Scientist: What is the target, and where does the binder sit on it?

Colleague: It is a protein with a HicB-like antitoxin domain, from an unclassified Candidatus Omnitrophota bacterium, and the sequence may cover just one domain. The site spans a helix and the neighbouring strands, with hydrophobic side chains flanked by charged ones.

Scientist: The target sequence is: MKPKNAWYTSGMEHATVTANIPVIFMKEGDIFVCTSPALDLVSHGDSFEDAYKSFKTTLHLFVAEVTRMGTWDKVLSDCGWKKAHKKFSPPEIIGEDIQSIEIPVSV

Our starting design, a 69-residue minibinder, is: ESVHKYILDKTGIENLTLKKAKKIVRRLIKEAKGRPYARRAAKQVLKILQRMEEAGMEEEFREIMEEAE

Structure prediction before any mutation:
Amino acid sequence: MKPKNAWYTSGMEHATVTANIPVIFMKEGDIFVCTSPALDLVSHGDSFEDAYKSFKTTLHLFVAEVTRMGTWDKVLSDCGWKKAHKKFSPPEIIGEDIQSIEIPVSV
Amino acid sequence: ESVHKYILDKTGIENLTLKKAKKIVRRLIKEAKGRPYARRAAKQVLKILQRMEEAGMEEEFREIMEEAE
């Protein structure tokens, strides 16, 4: 369940907008990896739960720091986001595909 | 272990500071040689911690880590 913005319910107003980012889960051997290309964030762990919890913690730290420093415009621009009329739009994922490659092996 | 779990294992939440967390993460970066995703994740956290320390965000850091525990 996603919590609502608490300051709207507390009687204090602080304007925010919601942006959704993709989270990709991968496995490298026994290591679980969570990443979001929208913010170039990555985490790892020894289980899915550990990696995802670590991702959420890193994301929380990142958001807090960027908000305090007032650097959202620069950070999002560096990640390829577009800003129009107070909205931030991440780069769109328009599909996925599979390509085969041949990798030389040593003898 | 994940970066945040590694930090808490080394110092616990009671004595956690940004200065201590940075030292711990630097050690993790060295220990993660040969594990590119772990090393990348740790370097990313270190940059965030450095900026939080410069901004005086000790309380915010502590609150976020408590929520993660």

How do we judge a replacement?

Colleague: Each candidate is compared with the parent, the best design so far. All structures and outcomes here are computed, with nothing measured in an assay.

Scientist: What is the net effect on binding of Ala55Leu, in the binder's third helix?

Colleague: No net effect is predicted. Ala55 hydrogen-bonds through its backbone to the target's Arg68. Leucine keeps that bond and adds side-chain contact with the target's Arg68 and Met69, but this brings no evident benefit, so the parent stays.

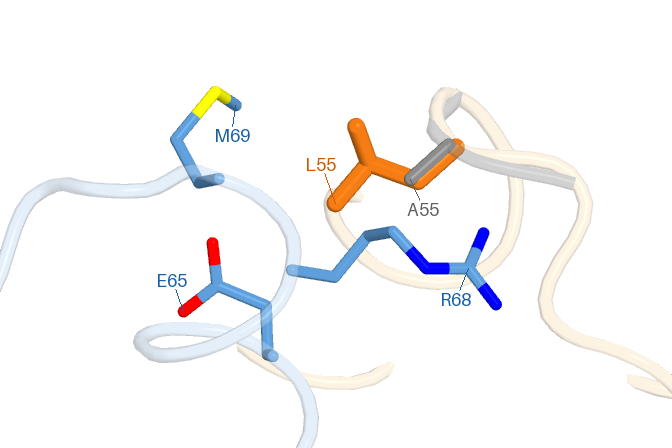
Ala55Leu beside the target's Glu65, Arg68 and Met69, with the old side chain gray, the new one orange and target residues blue. The close-ups each come from a single predicted structure, whose polar contacts are dashed; the description keeps to bonds found in a majority of the models.

Scientist: What does Ile48Leu, in the same helix, do to the strength of the complex?

Colleague: Nothing notable, by prediction. Ile48 rests against the target's Leu61 and Phe62, and leucine covers both while also reaching Glu65. This greasy patch seems to accept either branching of an aliphatic side chain that size. We keep isoleucine.

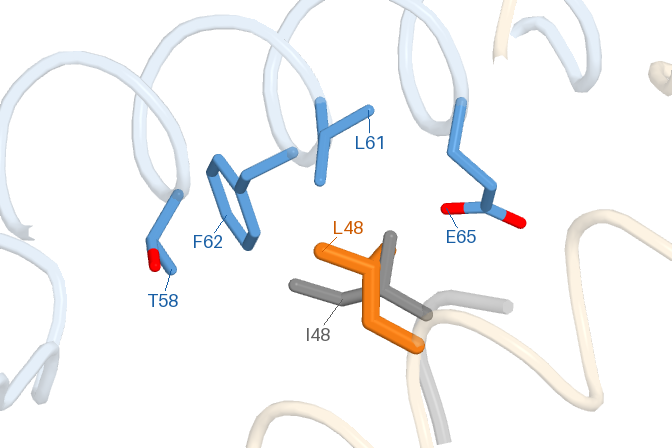
Ile48Leu with the target's Thr58, Leu61, Phe62 and Glu65.

Scientist: Would Ile48Trp hurt how this binder sticks to the target?

Colleague: Yes, it's predicted to hurt badly. The complex can no longer be modelled reliably, so there are no new contacts to read. Since isoleucine and leucine both fit against the target's Leu61 and Phe62, the large, rigid indole probably needs more room than is available.

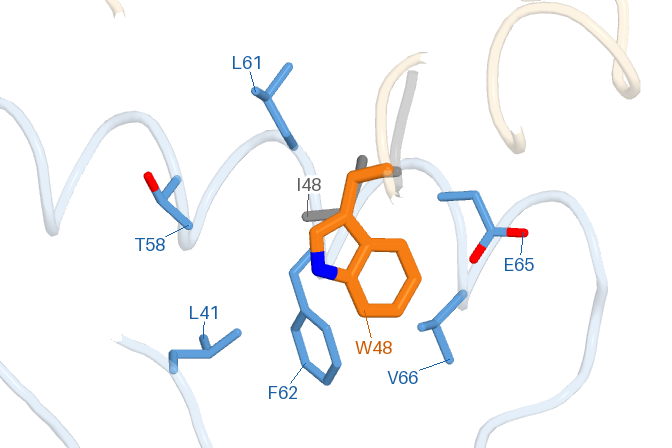
Ile48Trp with the target's Leu41, Thr58, Leu61, Phe62, Glu65 and Val66.

Scientist: What is the net effect of Gly56Ala, in the loop after the binder's third helix?

Colleague: A large predicted loss in binding, with no dependable placement of the binder. Gly56 only grazes the target's Arg68, so contacts don't explain it. Glycine can adopt backbone angles that strain other residues, and the turn may need that freedom to position the binder's Ala55 and Met57.

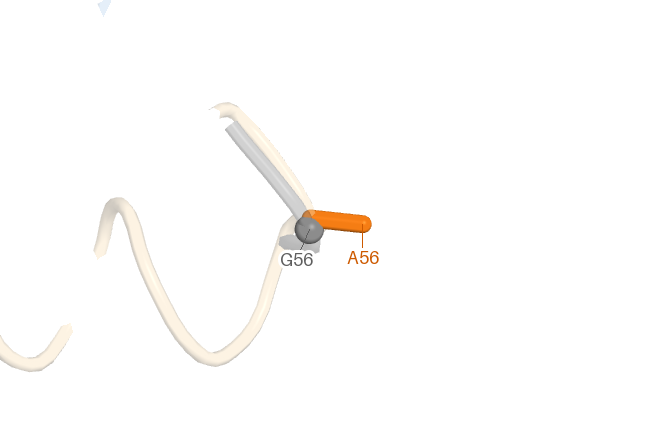
Gly56Ala, with no target residue close enough to be drawn.

Scientist: What does His4Arg, in the binder's first helix, do to the complex?

Colleague: It weakens it, in the prediction. His4 lies against the target's Ser54 and Thr57. Arginine retains those contacts, reaches the target's Lys53 and forms a salt bridge with Asp50, but the binder's Ala68 loses its backbone hydrogen bond to Lys53. An exposed salt bridge may be worth too little to offset that loss and a positive charge beside a lysine.

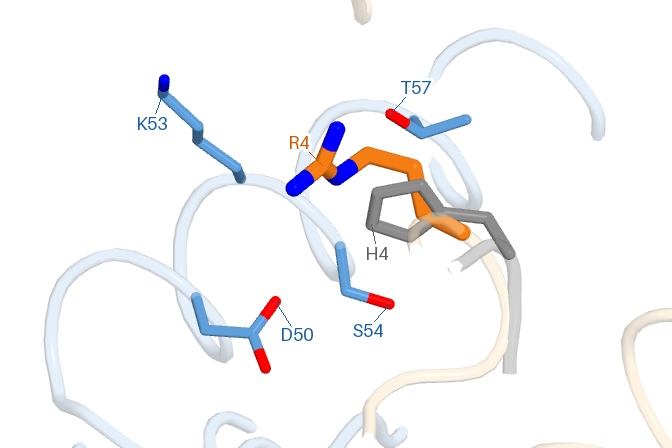
His4Arg with the target's Asp50, Lys53, Ser54 and Thr57.

Scientist: Would Gln44Ala, in the binder's third helix, hurt binding?

Colleague: Yes, it's predicted to hurt severely, and the binding arrangement becomes uncertain. Gln44 hydrogen-bonds to the backbone of the target's Asp40 and Val42 while lying against Leu41. An amide suits the exposed polar groups of a strand, and alanine can neither reach nor satisfy them, so an anchor is probably lost.

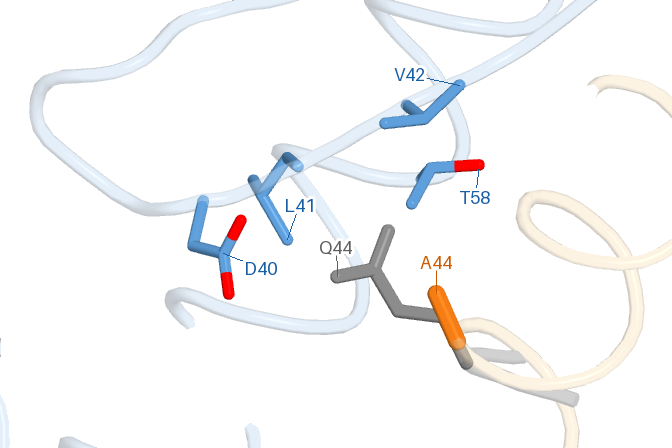
Gln44Ala with the target's Asp40, Leu41, Val42 and Thr58.

Scientist: What is the net effect of His4Phe?

Colleague: A predicted net gain in binding. Phenylalanine keeps histidine's contacts with the target's Ser54 and Thr57 and extends to Thr58 and Leu61. The binder's Ser2 gives up a hydrogen bond to the target's Asp50, but covering the threonine methyls and the leucine with a nonpolar ring apparently matters more. This candidate becomes the parent.

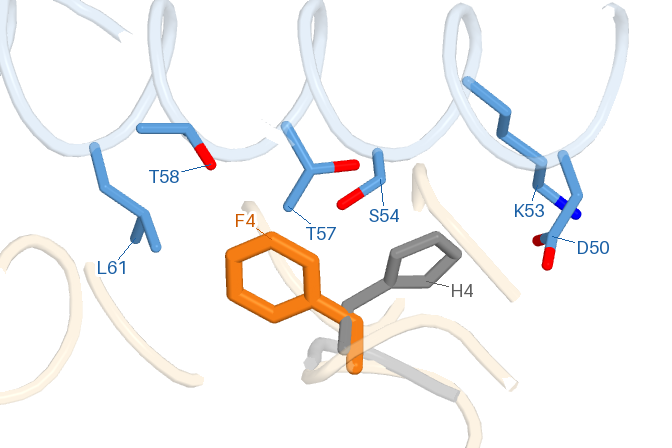
His4Phe with the target's Asp50, Lys53, Ser54, Thr57, Thr58 and Leu61.

Scientist: What does Glu1Asp, at the binder's amino terminus, do to the complex?

Colleague: Nothing notable is predicted. Both residues make a backbone hydrogen bond to the target's Asp46, which needs no particular side chain. Aspartate puts its negative charge close to Asp46, with no evident cost, perhaps because a chain end can adjust. The parent is unchanged.

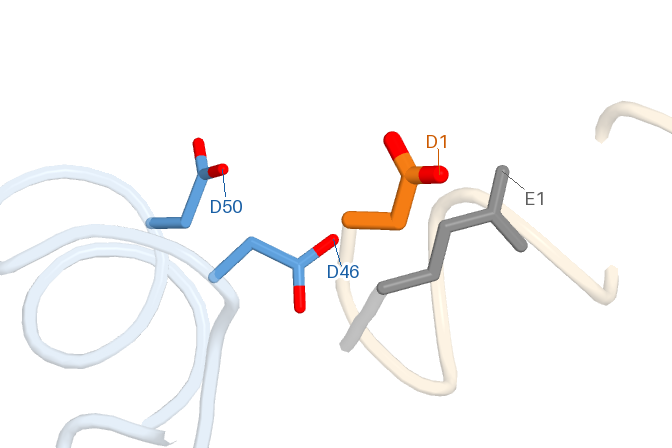
Glu1Asp with the target's Asp46 and Asp50.

Scientist: Would Phe4Leu hurt how the binder sticks?

Colleague: Yes, it's predicted to hurt. Leucine still meets the target's Thr57, Thr58 and Leu61, but no longer Ser54. That suggests hydrophobicity alone is not enough, and that the broad ring spans this stretch of target helix better. Phe4 stays.

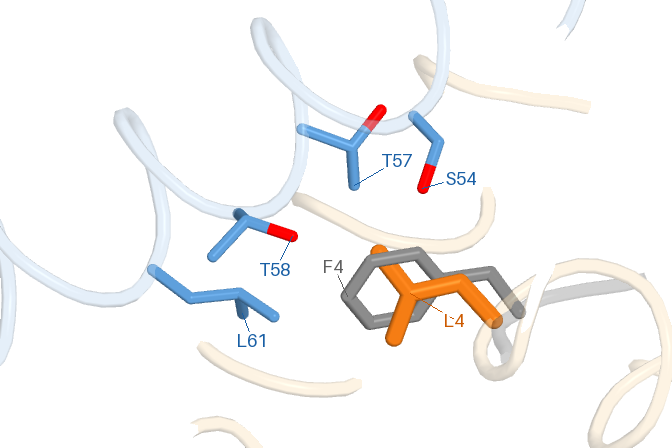
Phe4Leu with the target's Ser54, Thr57, Thr58 and Leu61, the old binder laid onto the new pose.

Scientist: What is the net effect of Met57Asn, in the loop before the binder's fourth helix?

Colleague: A large net loss in predicted binding. Met57 stretches across the target's Ala64, Glu65 and Arg68. Asparagine trades all that for a hydrogen bond to Arg68, while the binder's Ala55 picks up contact with the target's Met69. A short polar group seems a poor substitute for methionine's long nonpolar surface.

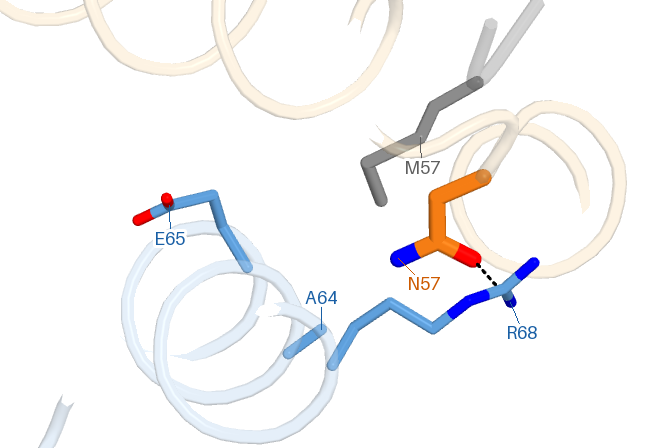
Met57Asn with the target's Ala64, Glu65 and Arg68.

Scientist: What does Arg35Gln, in the loop before the binder's third helix, do to the complex?

Colleague: It is predicted to strengthen it. Arg35 only brushes the target's Glu28 and Ile31, whereas glutamine settles against Ile31. Arginine forms no salt bridge with Glu28, so its charge may contribute little, and a shorter, neutral side chain may sit more easily beside isoleucine. We carry Gln35 forward with Phe4.

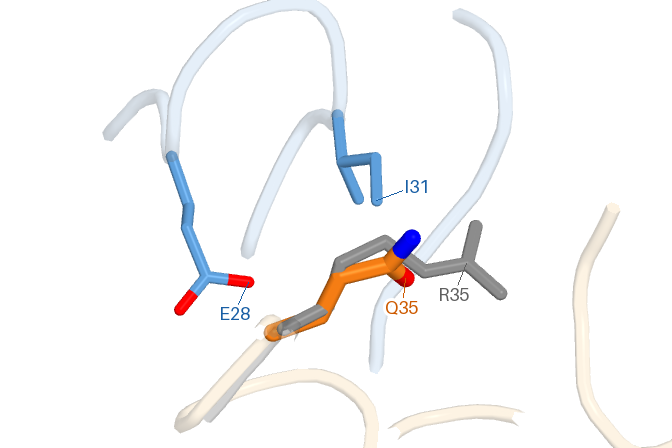
Arg35Gln with the target's Glu28 and Ile31.

Scientist: Would Ala55Leu hurt on this parent?

Colleague: Yes, here it's predicted to hurt. As before, leucine keeps the backbone bond to the target's Arg68 and adds contact with Arg68 and Met69. The binder's Arg51 even gains a salt bridge to the target's Glu65, so the contacts don't explain the decline. A replacement that is neutral on one parent need not be on another, and Ala55 remains.

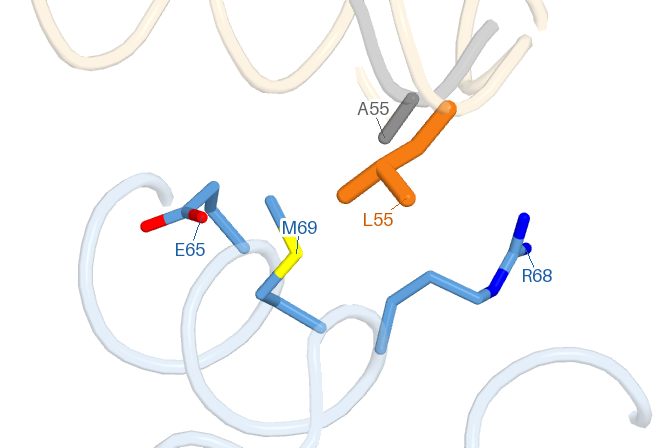
Ala55Leu with the target's Glu65, Arg68 and Met69.

Scientist: What is the net effect of Pro36Arg, at the start of the binder's third helix?

Colleague: No net effect on predicted binding. Pro36 just skims the target's Glu28, and arginine finds no lasting contact with the target at all. Having an opposite charge nearby does not ensure a salt bridge. We keep proline.

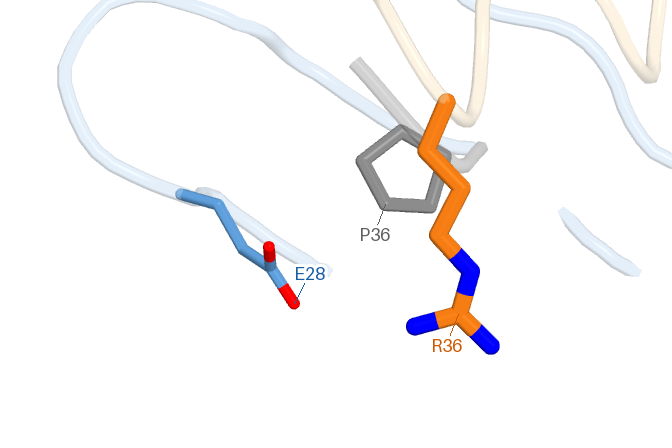
Pro36Arg with the target's Glu28.

Scientist: What does Met57Lys do to the complex?

Colleague: It weakens it greatly, by prediction. Lysine touches the target's Arg68 but leaves Ala64 and Glu65. The binder also loses Glu60's salt bridge and Ala55's backbone bond to Arg68, plus Glu1's backbone bond to the target's Asp46. A new backbone bond from the binder's Glu69 to the target's Lys53 does not compensate. Taken with asparagine, this suggests the position needs nonpolar character as well as length, and lysine's charge may also repel Arg68.

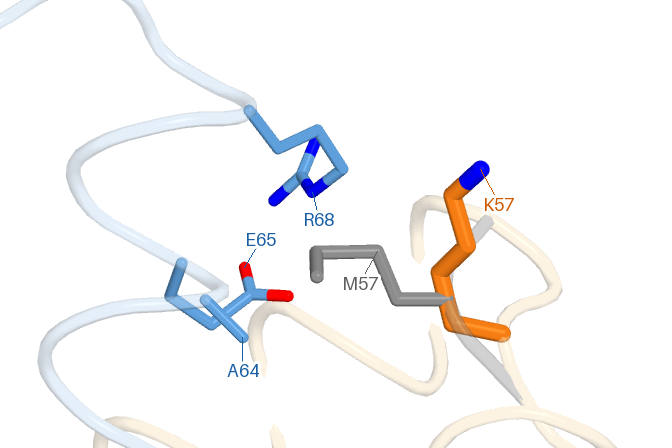
Met57Lys with the target's Ala64, Glu65 and Arg68.

Scientist: Would Glu1Met hurt how the binder sticks?

Colleague: No, it's predicted to help, actually. The residue's backbone hydrogen bond moves from the target's Asp46 to His44, on a strand. Methionine shows no side-chain contact of its own, so the benefit may come from removing a negative charge near the target's Asp46 and Asp50. That would fit aspartate being no better than glutamate. Met1 joins the parent.

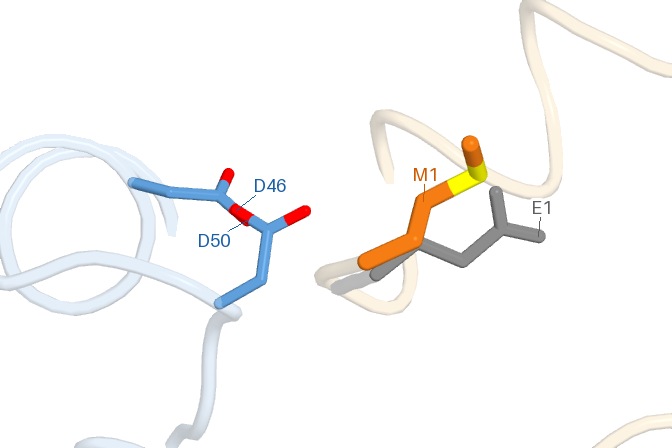
Glu1Met with the target's Asp46 and Asp50.

Scientist: What is the net effect of Gln44Phe?

Colleague: A predicted net loss in binding. The ring contacts the target's Asp40, Leu41, Thr58 and Phe62 but cannot make glutamine's hydrogen bonds to the strand backbone. The binder's Arg40 also loses its salt bridge to the target's Asp40 and its contact with Val42. Alanine and phenylalanine both lack the amide, which suggests those bonds matter more than filling the space. Gln44 stays.

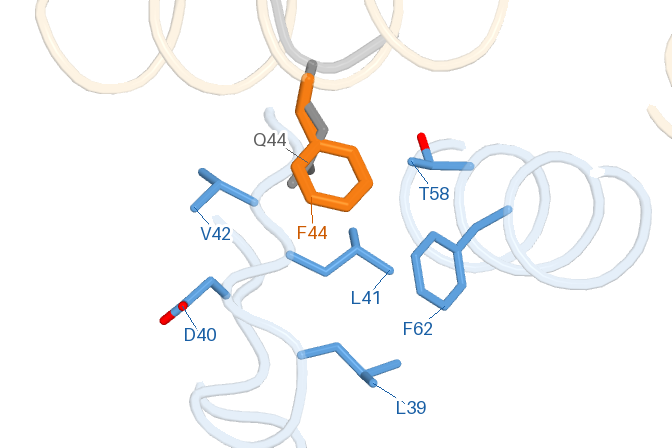
Gln44Phe with the target's Leu39, Asp40, Leu41, Val42, Thr58 and Phe62.

Scientist: What does Phe61Leu, in the binder's fourth helix, do to the complex?

Colleague: It is expected to weaken it. The binder's Phe61 presses against the target's Leu61, which the smaller leucine hardly reaches. The binder's Glu60 also loses contact with the target's Ala64. The ring's reach probably keeps these helices snug, so we retain it.

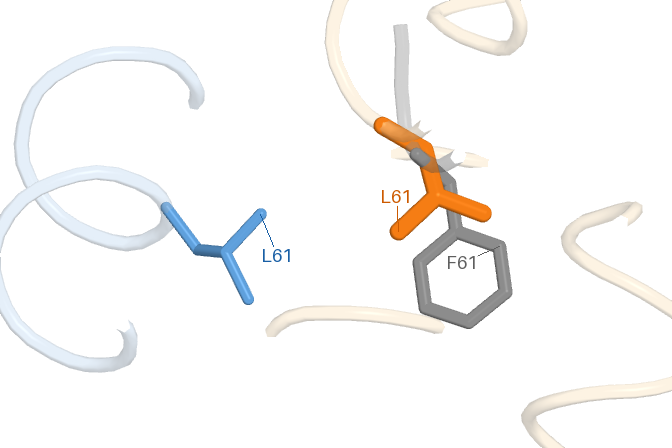
The binder's Phe61Leu with the target's Leu61.

Scientist: Would Met52Arg, in the binder's third helix, hurt binding?

Colleague: Yes, it's predicted to hurt a great deal, leaving no trustworthy model of the complex. Met52 lies against the target's Leu61 and Glu65. Arginine could in principle pair with that glutamate, but it would probably bury a charge in the hydrophobic cluster around Leu61.

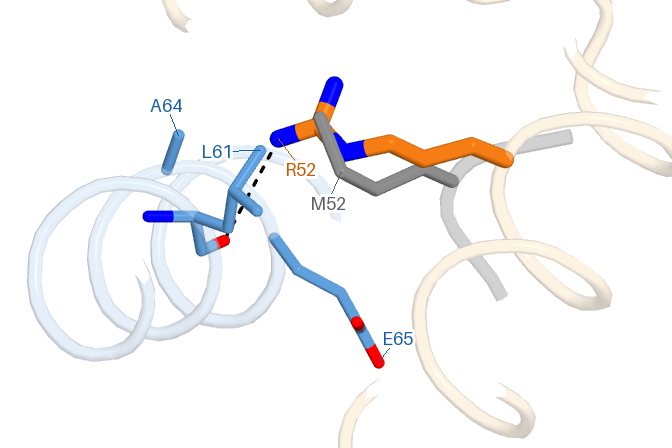
Met52Arg with the target's Leu61, Ala64 and Glu65.

Scientist: What is the net effect of Ala41Arg, earlier in that helix?

Colleague: A large predicted loss in binding. Ala41 sits close against the target's Val42 and Ser43. Arginine keeps those contacts, reaches Val33, hydrogen-bonds to His44 and forms a salt bridge with Glu28. However, the binder's Tyr37 loses the target's Met26 and Val33, and the binder's Ala38 loses the target's His44. The long side chain appears to displace its neighbours from the strands, costing more than it adds.

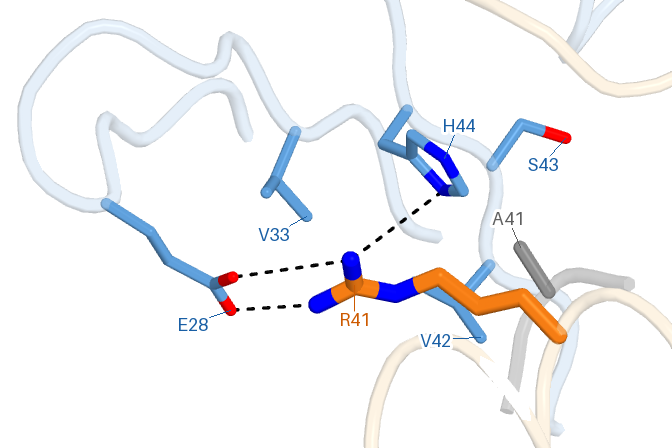
Ala41Arg with the target's Glu28, Val33, Val42, Ser43 and His44.

Scientist: Which design comes out best overall?

Colleague: The one carrying Glu1Met/His4Phe/Arg35Gln. It is predicted to bind far better than the starting design, with a confidently modelled interface. Its sequence is: MSVFKYILDKTGIENLTLKKAKKIVRRLIKEAKGQPYARRAAKQVLKILQRMEEAGMEEEFREIMEEAE

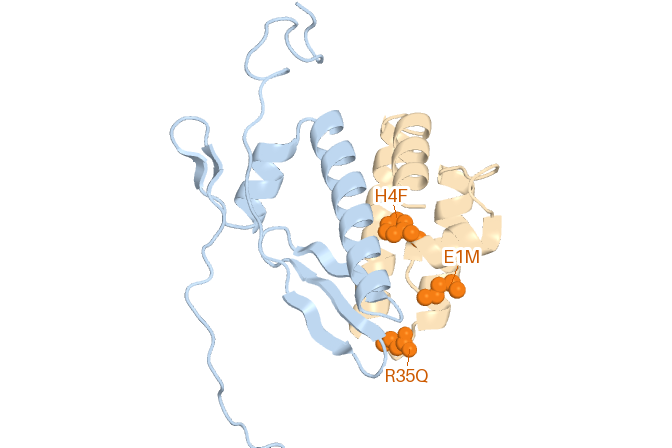
The whole final complex, with the target pale blue, the binder pale orange and the side chains that differ from the start as orange spheres.

Scientist: So what does this target want from a binder?

Colleague: On the target's helix, the predictions favor nonpolar cover centred on Leu61, supplied by the binder's Phe4, Ile48, Met52, Phe61 and Ile64. They prefer aromatic rings at binder positions 4 and 61, a medium aliphatic side chain at 48, and methionine at 52 and 57. Met57 covers the helix near the target's Arg68, which the binder's Glu60 and Ala55 also engage.

On the target's strands, they favor the binder's Gln44 for its hydrogen bonds to the backbone, and a small residue at 41 that lets Tyr37 and Ala38 lie close. The binder's Arg40 pairs with the target's Asp40, though it is never replaced here. At the edges, they favor glycine in the turn at binder position 56 and neutral residues at 1 and 35, although Gln35's contact with the target's Ile31 is not a clear feature of the final model.

They disfavor bulk at binder positions 41 and 48, polar or charged replacements for Met52 and Met57, and new salt bridges that come at the expense of existing contacts.